The binder covered a face of a DUF6911 family protein from Pseudomonadota that was built mostly of β-strands, with loops and a short stretch of helix at its margins. Small polar side chains and acidic groups lay there among aliphatic and aromatic ones. The sequence used may represent a single domain of the protein.

Target: MKFLLSWVIEDKGGHTYSFNWDFLKNLLINLKNSRGSITLSIIDRETGITSLQTQAENNNYLLTLEDETEDEIDIKSYFNELGEQGQIEILGDYWDKRQVTNDYSMILDMFSQYYLTGDINRDYIK

The starting design was an antibody Fv, which could not be placed on the target with confidence.

Starting design: VH: EVQLQQSGAELVKPGASVKLSCKASGYFFTSFHMHWVKQRPGRGLEWIGRIITLFGIAKYNEKFKSKATLTVDKPSSTAYMQLSSLTSEDSAVYYCARVGPSPYSYYSYWGQGTTLTVSS VL: QAVVTQESALTTSPGETVTLTCRSSTGAINDGDKANWVQEKPDHLFTGLIGGFGIRLPGVPARFSGSLIGNKAALTITGAQTEDEAIYFCALTTLKYTVFGGGTKLTVL

Computed backbone of the complex, before any changes:
């Protein structure tokens, strides 16, 4: 698997094709109590690019998995069916509150799974 | 506040090319895709294509593959669409629209449109 | 290639409930088609109304709602107002492309 890691935290960002887990984990730590996004993409799949992304503001986290193929885009996100209904603004856009989690360790775990295996536990996303 | 500011109206001759711009502000440019849409009077909306801003990778409606070229400049948070070999059929209003990874927020924000007139 | 079909025009009155519909040539519209709704007001003013799964976008009045009804996507305006006179477009994510409907001109008399 070949990765591209990209990020913006507050007003500073970057990207790299070469990193280890500790580098990615430190970006995720820096995202706590901050605003920004971190995207980890697998760029050498035969069918297209897959990307795991978190977007965060004030310890509210979104988690999305995008599967870009030649024919279509499929985007799934964290969703808690039992959560409070309503809308919340994250990074200048509005989202269903049920897509938002404050569970940082779940976010970290999903990125660890994706980094190690190229996939995540699909029970958390719709 | 999310804003998409498009370049001004263009008057061009047939056979020329034009490059339209869409400057984004108020959000992280590479966290969203940019779509381009054509509107002719009385003809509704036609999807031209989209660009994955992070990678600069575009996908086109087949109708527009030989007409449009989508690019981005990440440092300036600006998306571009070049239209080539212009004809009177290209006279229209062209919009950029932000499309995010959230399935709940598709087409939430649009630019003001750029009017292109191709004089015959 | 999918064709998305909408009513060309509908007329309603202030305070009435009106429903606009959106149909796909390839079959029933479901949650995977991610139907959205956008409004065009005079001078090419486009704003998003309804995102996927019928979610009302920020700043959109509560009288607007999106749903799936039978095989179609629907935009319902409960208690229409004179400022709701506009053109309304449905957009679907198809197998290959985003497809817009032809738009519905809503007149509020």
């Amino acid at each position: 698997m070949k990765f591209l890691l990209s990020w913006v935290i507050e007003d500073k960002g970057g990207h790299t094709y070469s990193f280890n887990w500790d580098f990615l984990k430190n970006l995720l730590i820096n995202l706590k109590n901050s605003r920004g996004s971190i995207t980890l993409s697998i760029i050498d799949r035969e069918t297209g690019i897959t990307s795991l992304q978190t977007q965060a503001e004030n310890n509210n986290y979104l988690l999305t998995l995008e599967d870009e193929t030649e024919d279509e885009i499929d985007i799934k996100s964290y969703f808690n069916e039992l959560g409070e209904q309503g809308q919340i603004e994250i990074l200048g856009d509005y989202w269903d509150k049920r897509q938002v989690t404050n569970d940082y360790s779940m976010i970290l775990d999903m990125f660890s799974q994706y980094y190690l295996t190229g996939d995540i536990n699909r029970d958390y996303i719709k | 506040e999310v804003q998409l500011q498009q370049s001004g109206a263009e008057l061009v001759k047939p056979g020329a090319s034009v490059k339209l711009s869409c400057k984004a502000s108020g959000y992280f440019f590479t966290s969203f895709h940019m779509h381009w849409v054509k509107q002719r009077p009385g003809r509704g909306l036609e999807w031209i294509g989209r660009i994955i801003t992070l990678f600069g990778i575009a996908k086109y409606n087949e109708k527009f593959k030989s007409k449009a070229t989508l690019t981005v400049d990440k440092p300036s948070s600006t998306a571009y669409m070049q239209l080539s070999s212009l004809t009177s059929e290209d006279s229209a209003v062209y919009y950029c629209a932000r499309v995010g990874p959230s399935p709940y927020s598709y087409y939430s924000y649009w630019g003001q449109g750029t009017t292109l007139t191709v004089s015959s | 290639q999918a064709v998305v079909t909408q009513e060309s025009a509908l007329t309603t009155s202030p305070g009435e409930t009106v429903t606009l519909t959106c149909r796909s040539s390839t079959g029933a519209i479901n949650d995977g088609d991610k139907a959205n709704w956008v409004q065009e007001k005079p001078d090419h003013l486009f704003t998003g109304l309804i995102g996927g799964f019928g979610i009302r976008l920020p700043g959109v009045p509560a009288r607007f709602s999106g749903s799936l009804i039978g095989n179609k996507a629907a935009l319902t305006i409960t208690g229409a107002q004179t400022e709701d006179e506009a053109i309304y477009f449905c957009a679907l994510t198809t197998l290959k492309y985003t497809v817009f409907g032809g738009g519905t001109k809503l007149t509020v008399l």

All structures and effects described here came from computation, and none was measured by experiment. Binder residues are marked HC (heavy chain) or LC (light chain) and numbered sequentially along each chain, while unmarked residues belong to the target. Each candidate was made from, and compared with, the best design up to that point, called the working design.

## Candidate 1

With HC Ile52→Asn/HC Phe55→Leu/HC Ser102→Gly/LC Leu95→Gly, predicted affinity increased greatly, and a defined binding mode emerged. In CDR-H2, HC Asn52 formed a hydrogen bond to Glu66, which isoleucine's side chain could not have done, and HC Leu55 rested against Ile49. HC Gly102 in CDR-H3 grazed Thr64 and Ile75, while LC Gly95 in CDR-L3 made a main-chain hydrogen bond with the backbone of Ile73.

The glycines may have let their loops approach more closely, but no single replacement could be credited. All four were carried into the working design.

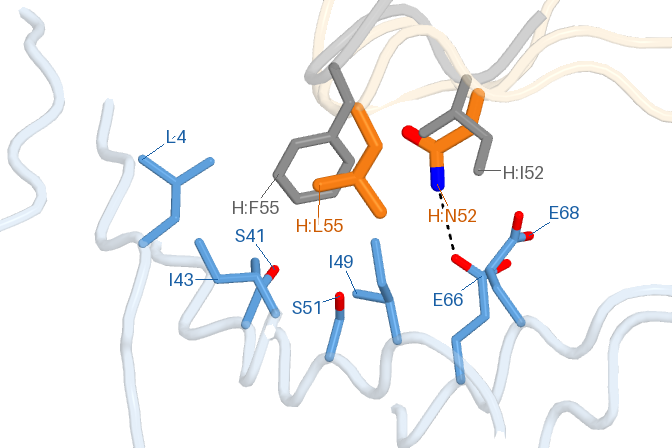
HC Phe55→Leu and HC Ile52→Asn are shown near Ile49, Glu66 and Glu68, with old side chains in gray, new ones in orange and target residues in blue. Each close-up shows one of several predicted models, with close polar atoms joined by dashes; the text counts only contacts that most of the models share.

## Candidate 2

LC Lys96→Tyr was predicted to weaken binding. The lysine in CDR-L3 had lain against Glu72, and the tyrosine reached both Glu72 and Ile73. HC Arg50 gained a salt bridge to Glu66, but the backbone hydrogen bond between LC Gly95 and Ile73 disappeared. In this setting, the added contacts apparently did not repay the loss of that bond and of a positive charge beside an acidic loop. The replacement was not kept.

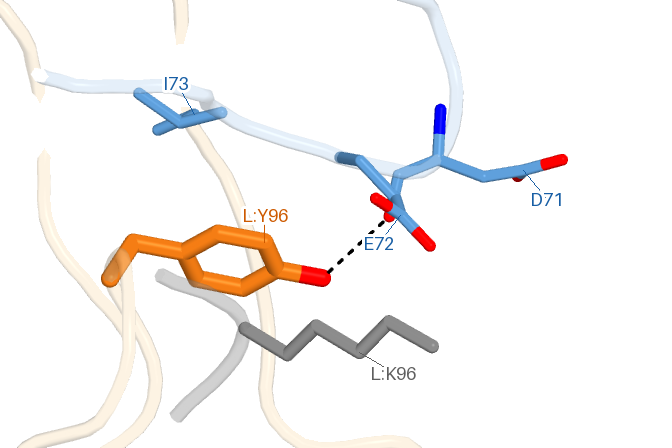
LC Lys96→Tyr is shown beside Asp71, Glu72 and Ile73, with the old binder laid onto the new pose.

## Candidate 3

Computed binding went down sharply with HC Ser31→Asn. The serine in CDR-H1 had hydrogen-bonded to Ser37 and made a backbone hydrogen bond with Gln55. Asparagine preserved only the link to Ser37, and in the other chain LC Lys96 lost touch with Glu72. The longer side chain may have shifted the fit of this particular design, although these changes hardly explained so large a drop. The working design stood.

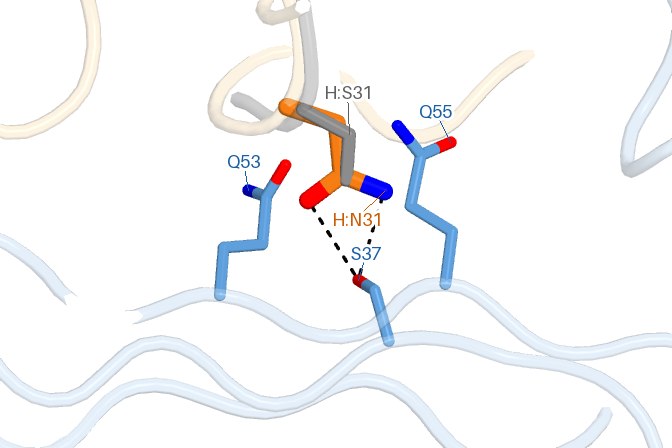
HC Ser31→Asn is shown with Ser37, Gln53 and Gln55.

## Candidate 4

The combination HC Phe28→Gln/HC Ser31→Lys/HC Leu54→Arg/HC Tyr106→Trp caused a large decrease in predicted affinity, and no reliable binding mode remained. Previously, HC Phe28 had covered Val8, Gly36 and Leu91, HC Ser31 had bonded to Ser37 and Gln55, and HC Leu54 had sat against Ser6 and Thr39. HC Tyr106 had had no consistent partner.

Placing long polar or charged groups at three contact sites plausibly disrupted the fit, but the individual effects could not be separated. The candidate was discarded.

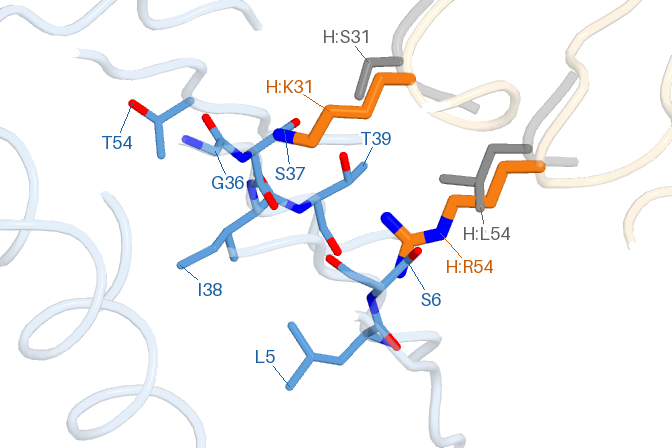
HC Leu54→Arg and HC Ser31→Lys are shown near Ser6, Ser37 and Thr39, with the variant laid onto the earlier design's pose.

## Candidate 5

On its own, HC Leu54→Tyr was predicted to weaken binding severely, again leaving the complex without a trustworthy arrangement. Leucine in CDR-H2 had fitted against the small side chains of Ser6 and Thr39. A long, rigid ring probably needed more room than this strand surface offered, a reading consistent with the earlier candidate bearing arginine here. Leucine was retained.

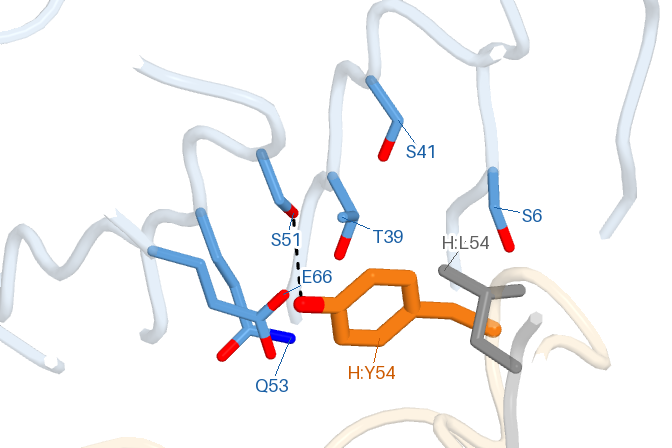
HC Leu54→Tyr is shown with Ser6, Thr39 and neighboring target residues.

## Candidate 6

For HC Lys59→Arg/HC Pro101→Ile/HC Tyr106→Thr/LC Phe53→Val, computed binding fell steeply. HC Arg59 maintained the lysine's salt bridge to Glu68 but not its hydrogen bond to the Thr69 backbone. HC Ile101 met Glu66, whereas the proline had lain against Trp95. HC Thr106 merely brushed Asp93, and LC position 53 had no lasting contact before or after.

The hold of LC Gly95 on Ile73 and of LC Lys96 on Glu72 was also lost. Any of these changes could have contributed, and none of the replacements was adopted.

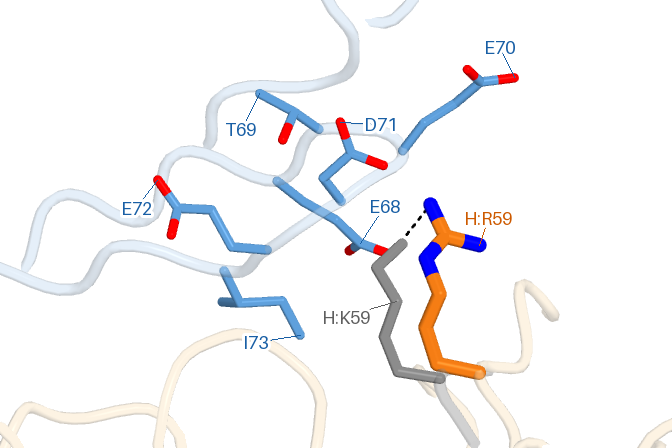
HC Lys59→Arg is shown beside Glu68, Thr69 and Ile73.

## Candidate 7

Predicted affinity decreased markedly with HC Pro101→Tyr. Like isoleucine before it, the new CDR-H3 residue contacted Glu66 instead of Trp95, and it also reached Gln53. HC Leu54 picked up Leu4, but HC Phe28 came away from Gly36 and Leu91.

Proline restricts its backbone and presents a compact ring that sits well against an indole. Both properties may have mattered here, and the proline stayed.

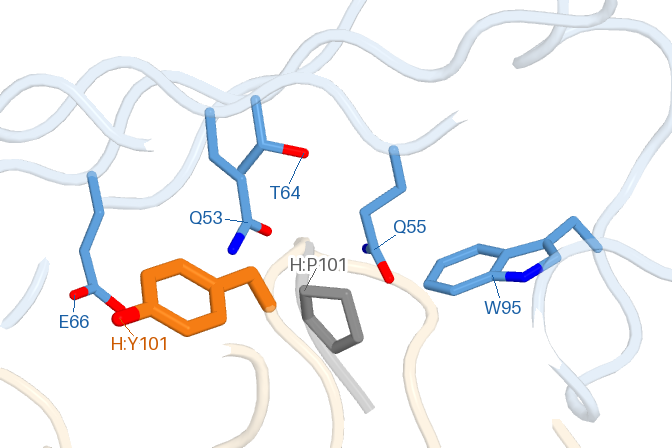
HC Pro101→Tyr is shown among Gln53, Glu66 and Trp95.

## Candidate 8

HC Gly100→Asn lowered predicted affinity. The glycine in CDR-H3 had only skimmed Trp95. Asparagine made fuller contact with it, but the binder shifted on the target. New contacts joined HC His33 to Ile75, HC Leu55 to Ser41 and HC Pro101 to Thr64. Meanwhile HC Leu55 left Ile49, HC Pro103 left Ile75, and HC Lys59 lost its bond to Thr69.

A side chain here seemed to improve one local contact by displacing the wider interface. The working design kept its glycine.

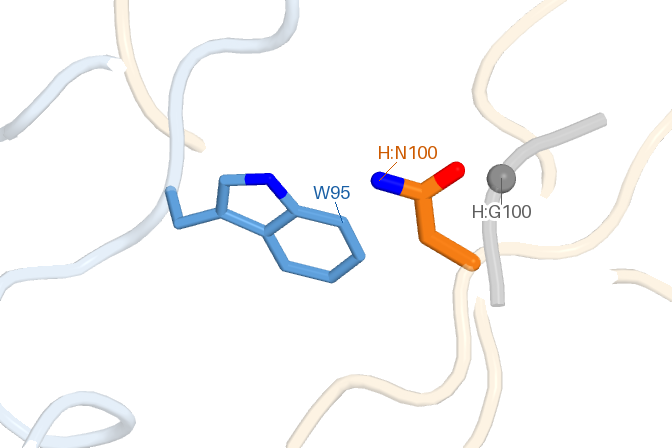
HC Gly100→Asn is shown next to Trp95.

## Candidate 9

Together, HC Ser31→Ile/HC Arg50→His/HC Gly102→Arg/HC Tyr104→Ser were predicted to weaken binding greatly. HC Ile31 touched Ser37 and Gln55 without the serine's hydrogen bonds. HC His50 had no stable partner, whereas arginine had paired with Glu68 and leaned on Ile73. HC Arg102 gained a salt bridge to Asp74 and lay along Ile75, and HC Ser104 hydrogen-bonded to Gln99 in place of the tyrosine's packing.

Elsewhere, HC Pro103 moved from Ile75 to Phe79 and LC Gly95 lost its backbone bond. The new polar interactions apparently failed to offset the losses, and the set was dropped.

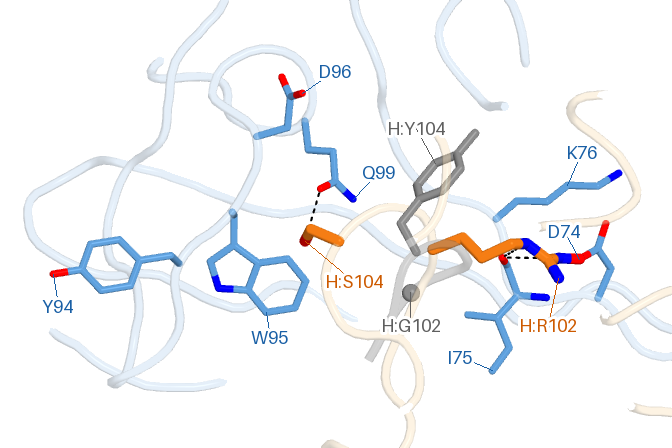
HC Gly102→Arg and HC Tyr104→Ser are shown with Asp74, Ile75, Trp95 and Gln99.

## Candidate 10

With HC Ser31→Tyr, computed binding went down by a wide margin, and the binder could no longer be positioned reliably. The serine had bonded to Ser37 and Gln55 at close range, so an aromatic ring was probably too bulky for the site, despite its hydroxyl group. The working design was unchanged.

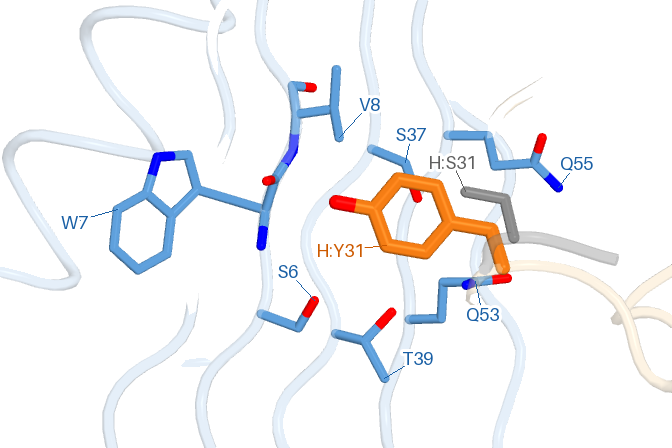
HC Ser31→Tyr is shown near Ser37, Thr39, Gln53 and Gln55.

## Candidate 11

HC Phe28→Ile was predicted to strengthen binding. The smaller CDR-H1 side chain kept the contacts with Val8 and Gly36 and gave up the one with Leu91. A branched aliphatic group may have suited the valine better than a flat ring did, though the contacts alone did not account for the gain. This candidate became the working design.

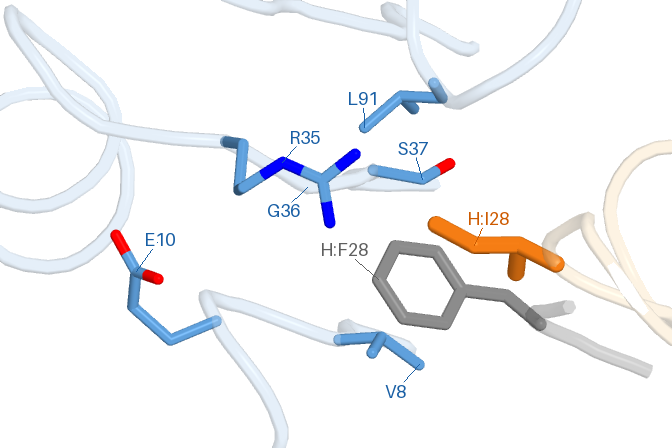
HC Phe28→Ile is shown with Val8, Gly36 and Leu91.

## Candidate 12

Predicted affinity increased with HC Ser31→Asn/LC Ala35→Val/LC Gly54→Asn/LC Lys96→Tyr. HC Asn31 preserved the serine's hydrogen bond to Ser37 and its contact with Gln55, and added packing and a backbone hydrogen bond with Gln53. LC Tyr96 again extended the lysine's contact from Glu72 to Ile73. LC positions 35 and 54 had no persistent target contact before or after.

HC Arg50 gained a salt bridge to Glu66 and LC Arg56 a backbone hydrogen bond to Gln87, while HC Ile28 left Gly36 and LC Gly95 lost its bond to Ile73.

HC Ser31→Asn and LC Lys96→Tyr had each been unfavorable alone, so their effects appeared to depend on context. The difference could have come from their pairing, from HC Ile28, or from indirect effects of the other light-chain replacements. All four were carried forward.

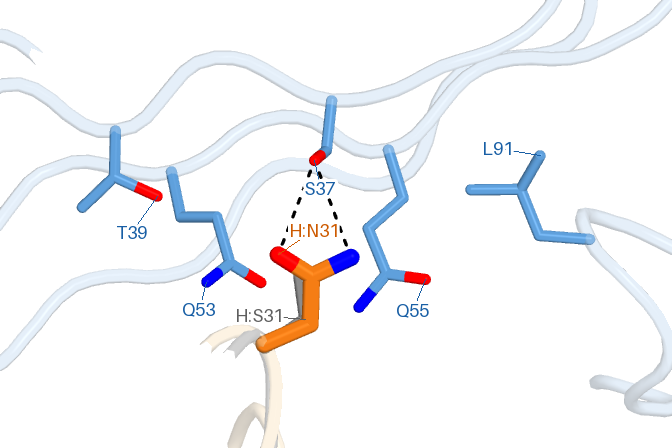
HC Ser31→Asn is shown among Ser37, Gln53 and Gln55.

## Candidate 13

A large decrease in predicted affinity followed HC Tyr106→Gly. The CDR-H3 tyrosine had made only glancing contact with Ile75, and glycine made none that lasted. HC Tyr104 lost Ser77, and HC Asn31 exchanged its packing and backbone bond with Gln53 for a different hydrogen bond to that residue.

The tyrosine may have supported the loop's shape from within the binder. Earlier candidates with tryptophan or threonine here had also fared poorly, though alongside other replacements. Tyrosine was retained.

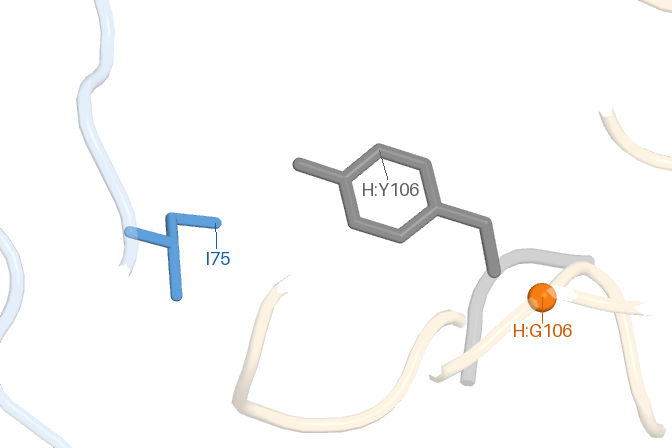
HC Tyr106→Gly is shown near Ile75.

## Candidate 14

HC Phe32→Leu was predicted to weaken binding substantially. The CDR-H1 phenylalanine had rested on Trp95, whereas leucine just grazed Asp93. HC Asn31 gained hydrogen bonds to Gln53 and Gln55, but HC Pro103 lost Ile75, Lys76 and Ser77. The aromatic contact had probably helped to seat CDR-H3 as well, and the replacement was not adopted.

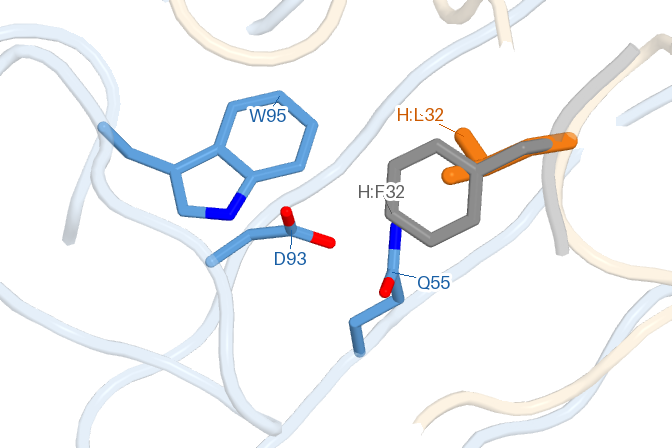
HC Phe32→Leu is shown with Gln55, Asp93 and Trp95.

## What the predictions favored

Candidate 12 was the best design overall, combining its own replacements with those of candidates 1 and 11. It had a confidently modelled interface and far higher predicted affinity than the start.

Final design: VH: EVQLQQSGAELVKPGASVKLSCKASGYIFTNFHMHWVKQRPGRGLEWIGRINTLLGIAKYNEKFKSKATLTVDKPSSTAYMQLSSLTSEDSAVYYCARVGPGPYSYYSYWGQGTTLTVSS VL: QAVVTQESALTTSPGETVTLTCRSSTGAINDGDKVNWVQEKPDHLFTGLIGGFNIRLPGVPARFSGSLIGNKAALTITGAQTEDEAIYFCALTTGYYTVFGGGTKLTVL

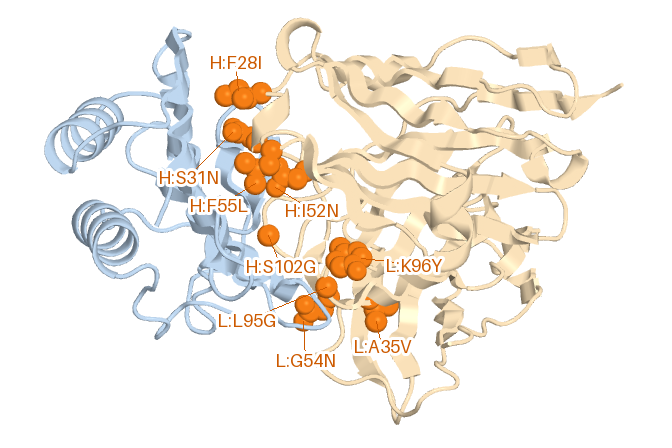
The whole final complex is shown with the target in pale blue, the binder in pale orange and the side chains that differ from the start as orange spheres.

The predictions favored enclosing Trp95 with an aromatic ring at HC 32 and proline at HC 101, helped by HC Ser105, with glycine at HC 100. HC Pro103 and HC Tyr104 covered the stretch from Ile75 to Phe79, and tyrosine was preferred at HC 106 despite little direct contact. Medium-sized aliphatic side chains suited the strand surface, with HC Ile28 on Val8 and HC Leu54 on Ser6 and Thr39. HC 31 called for a small hydrogen-bonding partner for Ser37, either serine or asparagine depending on context.

Acidic target residues were met by complementary groups, Glu66 by HC His33 and HC Arg50, and Asp93 by HC Arg98. LC Ile55, LC Arg56 and LC Pro58 extended the interface over Phe79, Gln87, Tyr94 and Asp96, while LC Tyr96 and HC Lys59 lay against Ile73. Several of these contacts were never tested singly.

The predictions disfavored bulky side chains at HC 31 and HC 54, loss of the rings at HC 32, HC 101 and HC 106, and new local contacts gained at the expense of the surrounding fit.